Reshaping an antibody against a Pseudomonas peptidase C39 domain protein

Our target is a Pseudomonas protein containing a peptidase C39 domain: MPKTPMIRQTTSNGCAWACIQMILCSHSFEPTLHLPIIPKKITDGIKKVSIRDLSSTFRLYGLRVRSWWLHEHELKNLTLPSIILFGKNHYAILVETNEQFSLIKDPRRGYLRISKTALDRLFGNIAIEILSNKTRQQSNRHS

Our starting binder is an antibody Fv: VH: EVQLVESGGGLVKPGGSLRLSCAASGYTFTSYYVHWVRQAPGKGLEWIGYISPEVGVTHYNEKFKTRFTISVDKAKNSAYLQMNSLRAEDTAVYYCTRSVIMDNYLDYWGQGTLVTVSS VL: DIQMTQSPSSLSASVGDRVTITCRASEDIEDRLAWYQQKPGKVPKLLIYDADKLHTGVPSRFSGTGSGTDYTLTISSLQPEDVATYFCQQDFRRPNTFGQGTKLEIK

Modelled complex:
């Protein structure tokens, strides 16, 4: 299981930047060393960050991004950790999901263990899967 | 071998209704989405929507959402397209197709069934 | 909705020719592009998915390239059985949409 640190947002619109940092760390990047290449609109937490801006940030690190419109039962097929829309206008990290529970690293609320029913209600049907080049040839859904 | 077989097409008057069937075989029915796509004579392809047979969740092209309904019967390995309030512009060959879960590219297609909406 | 525009709408080529067909999306589709072949009187058949991945059983003379908004299907050496209409399709965002098609004929 990839190691994903828990990082909290420091502003009301800082959830995207917190999620970016957690994902970059899970891919062995040090986000603070790369701060000059990331636009301030992403890091300053003042305005909401679009899915496209969030995805573009990972591409600056050479990571592949796949955006998905999913239902909760499909989340088990993602490469984790992934970013999910969690509630309205909020991003969080899905770290693990199984038949009993899901583990969420939420920049607003911290580390959460929630039921599948609760995830189904809170999941905003958008997931952002971040892959290294080694995982781009993953084919578990195609075989 | 994977097979998808459509049936239920025919001639119907404007305002009428028709239910198309898609019988699936040769694969685990609940492991793939079922999609409906249509092709008007001499025209291109138009996506109608899909269903996840395992859970029954659907998504529709908004153009059809109020008139068309997709459903499944898992016991019969079958999907259905209920079409209501049909119009002349609904005349087309209707295909059922499938995709891997999460994806929406269409790896196997049925033979299609013709629906003609005419006075 | 994401609009898919194919070019050209038709072409003629000789057996053995290298053929290219292009598809442009109205926005970045993250390589979520498929190519289909529809031979005269037949149903569509998947050739390429995820922009550059060959579907099982498709001859190696077919290939796909591209990223962002611009994608290309290539047939490296045209064969007589490749007479068909070719469609691109994005599966990035609902509703899934198709290009208008490219009709390929043999001279």
């Amino acid at each position: 299981m990839p190691k994903t640190p828990m990082i909290r947002q420091t502003t009301s619109n800082g959830c995207a930047w917190a999620c970016i940092q957690m994902i970059l760390c899970s891919h062995s990047f040090e986000p603070t060393l790369h701060l000059p290449i990331i636009p301030k609109k992403i890091t300053d937490g003042i305005k909401k960050v679009s899915i496209r801006d969030l995805s573009s940030t990972f591409r600056l690190y050479g990571l592949r991004v796949r955006s998905w419109w999913l239902h909760e039962h499909e989340l088990k097929n993602l490469t984790l950790p992934s970013i999910i829309l969690f509630g309205k206008n909020h991003y969080a990290i899905l770290v693990e999901t199984n038949e009993q529970f899901s583990l969420i690293k939420d920049p607003r609320r911290g580390y959460l263990r929630i039921s599948k029913t609760a995830l189904d209600r809170l999941f905003g049907n958008i997931a952002i899967e971040i892959l290294s080049n080694k995982t781009r040839q993953q084919s578990n859904r195609h075989s | 071998e994977v097979q998808l077989v459509e049936s239920g097409g025919g001639l119907v008057k404007p305002g009428g209704s028709l239910r198309l069937s898609c019988a699936a075989s040769g694969y685990t029915f609940t492991s793939y989405y079922v999609h409906w796509v249509r092709q008007a004579p001499g025209k291109g392809l138009e996506w109608i929507g899909y269903i996840s047979p395992e859970v029954g969740v659907t998504h529709y092209n908004e153009k059809f959402k109020t008139r068309f309904t997709i459903s499944v019967d898992k016991a019969k390995n079958s999907a259905y397209l209920q079409m209501n309030s049909l119009r002349a512009e609904d005349t087309a060959v209707y295909y059922c197709t499938r995709s891997v879960i999460m994806d929406n590219y269409l790896d196997y297609w049925g033979q299609g069934t013709l629906v003609t909406v005419s006075s | 909705d994401i609009q898919m525009t194919q070019s050209p709408s038709s072409l003629s080529a000789s057996v053995g020719d290298r053929v290219t067909i292009t598809c442009r999306a109205s926005e970045d589709i993250e390589d979520r592009l498929a190519w289909y072949q529809q031979k005269p009187g037949k149903v569509p058949k998947l050739l390429i998915y995820d922009a550059d991945k060959l579907h099982t059983g498709v001859p190696s003379r077919f290939s796909g390239t591209g990223s962002g908004t611009d994608y290309t299907l290539t047939i490296s050496s045209l064969q007589p059985e490749d007479v068909a209409t070719y469609f691109c399709q994005q599966d990035f965002r609902r509703p899934n949409t198709f290009g208008q098609g490219t009709k390929l004929e043999i001279k």

The site centers on a target strand running from Arg66 to Trp69, followed by a loop bearing His71 and a helix bearing His73 and Glu74. Binder residues are always labeled heavy or light, and the rest are the target's. Numbering is sequential along each chain, not by an antibody convention. Every structure and binding change here comes from computation, and none from measurement. The starting design is our first lead.

1. Heavy Y33D with light E30S: probably a far worse binder. In the current lead, heavy Tyr33 packs against Glu74 and hydrogen-bonds to it, while light Glu30 pairs with Arg59 and hydrogen-bonds to Ser67. The variant has no reliable pose. An aspartate facing Glu74 could be repelled, and serine cannot form a salt bridge, so either swap may be responsible.

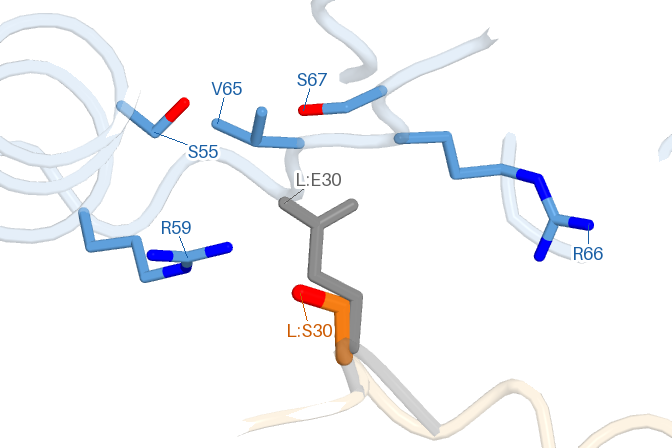
Light E30S is overlaid near Arg59 and Ser67, with the old side chain gray, the new one orange and target residues blue. Each close-up shows one of several predicted models, with close polar atoms joined by dashes; some don't hold up in repeat predictions, and the text doesn't count them.

2. The way I see it, light E30M with light D50I is a large predicted loss for binding. These swaps remove the acids that pair with Arg59 and Arg66, respectively, and no convincing pose emerges. Offering both arginines only hydrophobic side chains may be too costly.

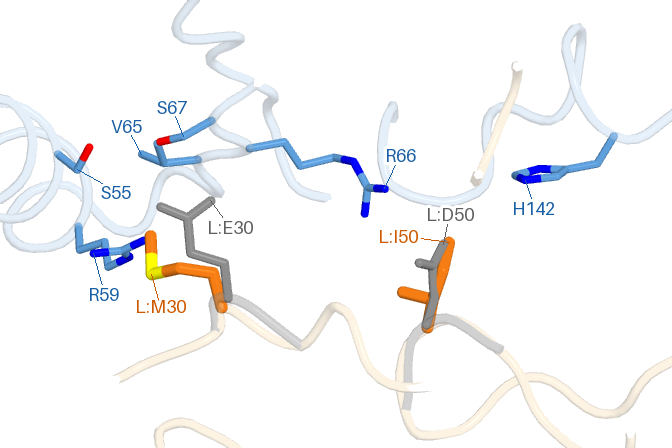
Light E30M and D50I are overlaid near Arg59, Arg66 and Ser67.

3. With heavy V57S and light D52Y included, the binder is expected to track the current lead closely. Heavy Ser57 keeps valine's packing on His71 and adds a hydrogen bond to His73. Light Asp52 only grazes Arg136, and the tyrosine finds no lasting partner. These positions seem tolerant, though the effects could cancel. Neither swap is kept.

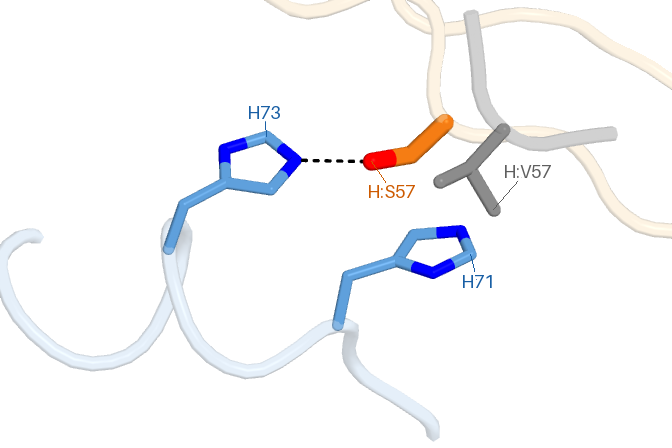
Heavy V57S is shown with His71 and His73.

4. If the binder takes on light E30M and light R94T, its predicted engagement with the target is greatly enhanced. The pose shifts. Light Met30 gives up glutamate's bonds to Arg59 and Ser67 and packs against Ile51 and Arg52. Light position 94 trades packing on Trp69 for a threonine hydrogen bond to His71. Meanwhile, light Asp28 and Asp31 both gain salt bridges to Arg52. My inference is that methionine suits the hydrophobic surface of this helix while its neighbors handle the charge. E30M also appears in variant 2, so its company matters. Both swaps go forward as the current lead.

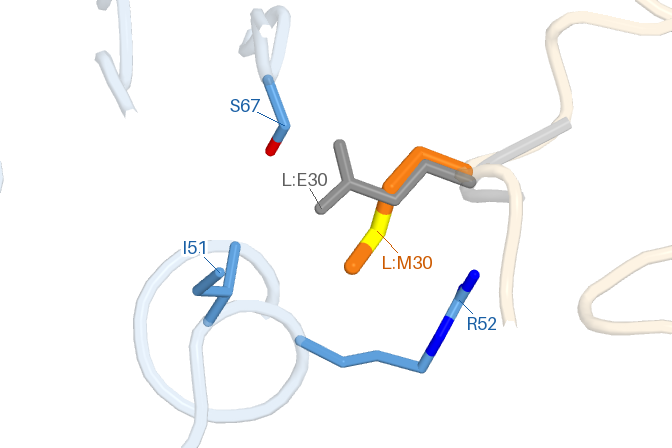
Light E30M is overlaid beside Ile51, Arg52 and Ser67.

5. Predicted affinity after heavy H59L and light R93Y: sharply reduced. Heavy position 59 still packs on His71, and light position 93 still packs on Trp69. Light Thr94 loses its hydrogen bond to His71, but other bonds appear, so the contacts do not readily explain a drop this large.

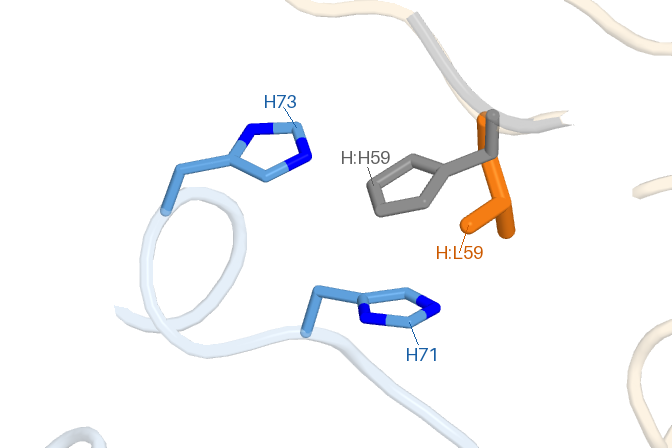
Heavy H59L is shown with His71 and His73.

6. Heavy Y50F with light R32I: probably a much weaker binder. Heavy Tyr50 only brushes the target in the current lead. Light Arg32, despite sitting near the like-charged Arg66, packs on Trp68 and hydrogen-bonds to the Ser67 backbone. The variant cannot be placed with confidence. I suspect the arginine, since isoleucine's side chain cannot make that bond, but the lost tyrosine hydroxyl may matter too.

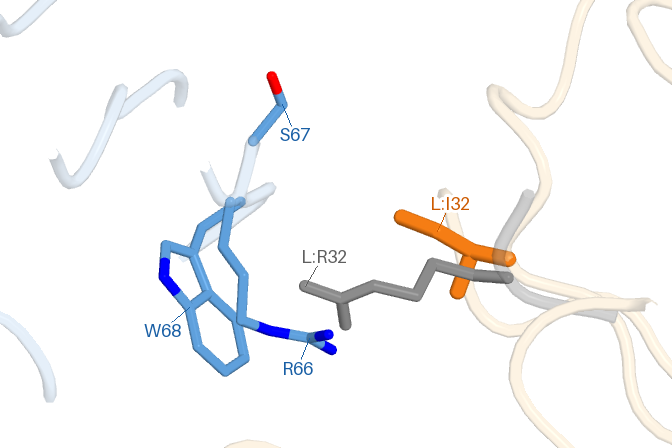
Light R32I is overlaid near Arg66, Ser67 and Trp68.

7. As I read it, light M30E with light T94K is a major loss for modeled binding. The pose moves, and light Glu30 returns to Arg59 and Ser67, abandoning Ile51 and Arg52. Light Lys94 lies against Trp69, as arginine did, in place of threonine's bond to His71. This essentially undoes variant 4 and suggests that extra polar bonds need not mean a better fit.

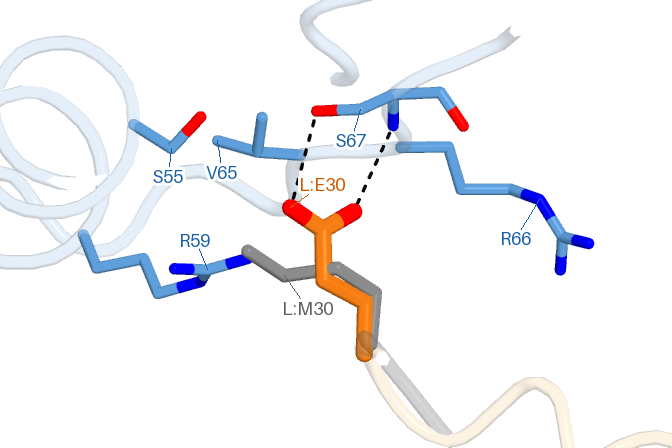
Light M30E is overlaid beside Arg59, Arg66 and Ser67.

8. As long as heavy D103E and light D31E are included, the binder is predicted to outbind the current lead. Each swap lengthens an acid by one carbon. Heavy Glu103 retains the Arg66 salt bridge and Trp68 packing, and now also reaches Arg136. Light Glu31 keeps its pairing with Arg52. The added reach toward Arg136 is a plausible explanation, though neither swap is tested alone. This variant becomes the current lead.

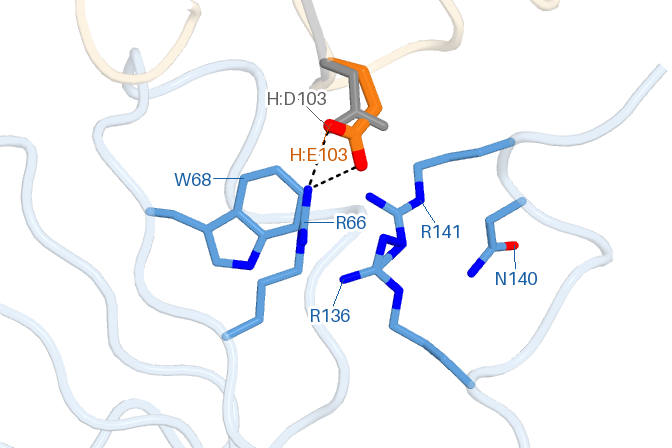
Heavy D103E is shown with Arg66, Trp68 and Arg136.

9. If the binder takes on heavy Y32D and heavy Y33G, its engagement will likely be severely impaired. In the current lead, heavy Tyr32 hydrogen-bonds to Ser143, while heavy Tyr33 rests on His73 and Glu74 and hydrogen-bonds to the latter. No trustworthy pose remains. Removing both rings presumably strips this loop of its contact surface.

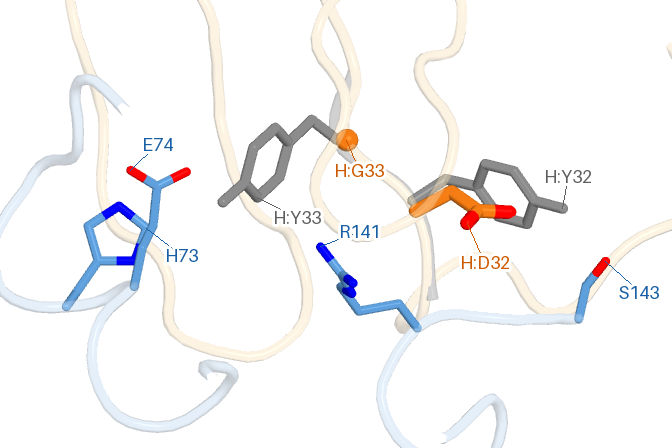
Heavy Y32D and Y33G are overlaid near His73, Glu74 and Ser143.

10. Computed affinity after heavy Y32K and heavy Y33W: greatly reduced. The same tyrosines are replaced, and again the pose is unresolved. Tryptophan offers a ring, but it is bulkier and lacks the hydroxyl suited to Glu74. Aromatic character alone may not suffice, although the lysine could equally be at fault.

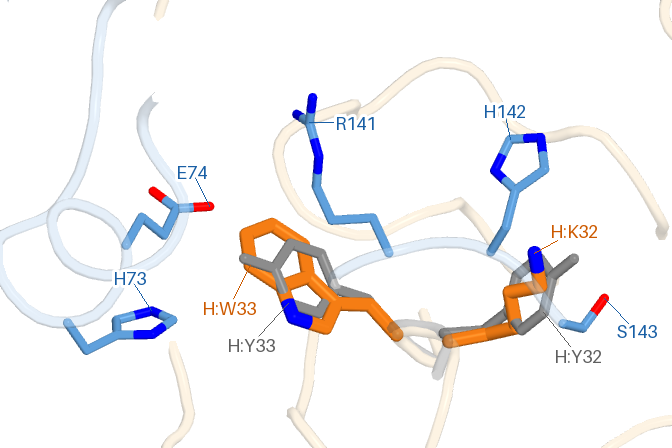
Heavy Y32K and Y33W are overlaid near His73, Glu74 and Ser143.

11. Heavy E103T with light D50N: probably a far poorer binder. Both swaps neutralize acids that pair with Arg66, and the link to Arg136 disappears too. In the shifted pose, heavy Thr103 only skims Trp68 and light Asn50 has no stable contact. These arginines appear to need negative charge, rather than mere polarity.

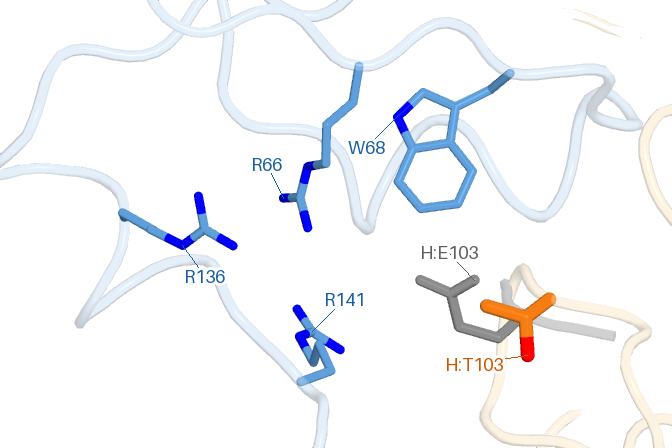
Heavy E103T is shown with Arg66, Trp68 and Arg136.

12. To my eye, heavy Y33R with heavy Y50Q is a predicted loss for binding. Heavy Arg33 replaces tyrosine's packing and hydrogen bond with a salt bridge to Glu74 and a bond to the Trp69 backbone. Heavy Tyr50, which by now packs on His71 and hydrogen-bonds to His73, gives way to a glutamine bonded to His71. The pose shifts, separating heavy Glu54 from Lys76. Matching Glu74's charge may soften the loss relative to the other position 33 variants, but apparently cannot replace the rings.

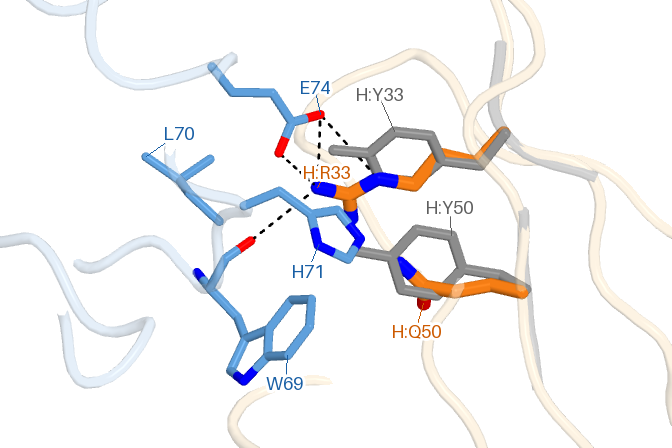
Heavy Y33R and Y50Q are overlaid beside Trp69, His71 and Glu74.

13. With heavy I101V and light M30E included, the binder is expected to fall far short of the current lead. Heavy position 101 stays at the fringe of Asn77 and Asn140. Light Glu30 again leaves Ile51 and Arg52 for Arg59 and Ser67, the pose shifts, and both heavy Tyr33 and Tyr50 lose contact with His73. Together with variant 7, this points toward the glutamate as the likelier cause.

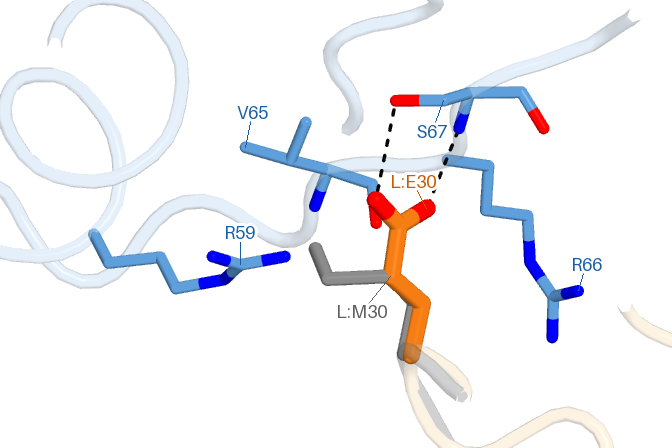
Light M30E is overlaid beside Arg59, Arg66 and Ser67.

14. If the binder takes on light M30F and light R93P, its engagement will likely be impaired. Light Phe30 preserves the packing on Ile51 and Arg52 but not on Ser67. Light Pro93 forfeits arginine's packing on Trp69, and the heavy tyrosines again lose their contacts with His73. The rigid ring may fit less well than methionine, or the proline may account for the decline.

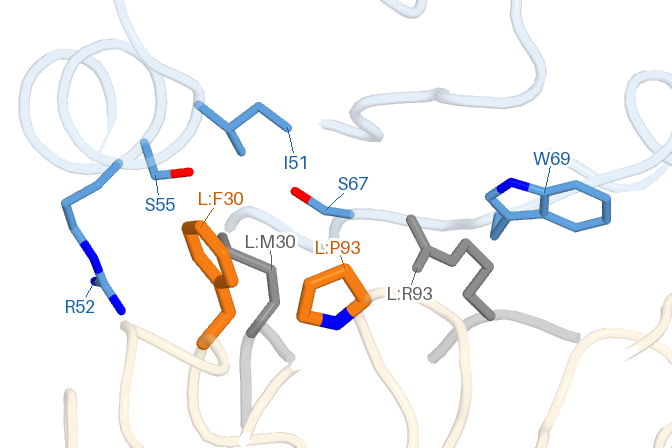
Light M30F and R93P are shown with Ile51, Arg52, Ser67 and Trp69.

The best design overall is variant 8, carrying heavy D103E and light E30M, D31E and R94T. It is predicted to bind far better than the start, with a confidently modeled interface.

Its sequence is: VH: EVQLVESGGGLVKPGGSLRLSCAASGYTFTSYYVHWVRQAPGKGLEWIGYISPEVGVTHYNEKFKTRFTISVDKAKNSAYLQMNSLRAEDTAVYYCTRSVIMENYLDYWGQGTLVTVSS VL: DIQMTQSPSSLSASVGDRVTITCRASEDIMERLAWYQQKPGKVPKLLIYDADKLHTGVPSRFSGTGSGTDYTLTISSLQPEDVATYFCQQDFRTPNTFGQGTKLEIK

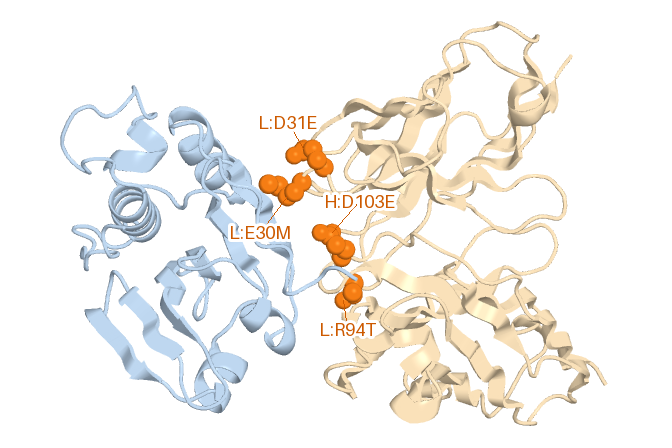
The whole final complex shows the target in pale blue, the binder in pale orange and side chains that differ from the start as orange spheres.

So what does this target want? The predictions favor acids facing its arginines: heavy Glu103 and light Asp50 at Arg66, with the glutamate long enough to reach Arg136, and light Asp28 and Glu31 at Arg52. They favor a flexible hydrophobic side chain at light 30, against Ile51, together with a small hydrogen-bonding residue at light 94, facing His71. They also favor keeping heavy Tyr32, Tyr33, Tyr50 and His59 and light Arg32 and Arg93, though paired swaps leave their individual contributions uncertain. Heavy Met102, nestled among Trp68, Leu70 and Leu78, and light Phe92, against Trp68 and Trp69, supply central packing but are never varied.

The predictions advise against neutralizing the acids around Arg66, replacing the heavy-chain tyrosines, or restoring glutamate at light 30. A new salt bridge can come at the expense of packing elsewhere, so judge each swap by the whole modeled interface.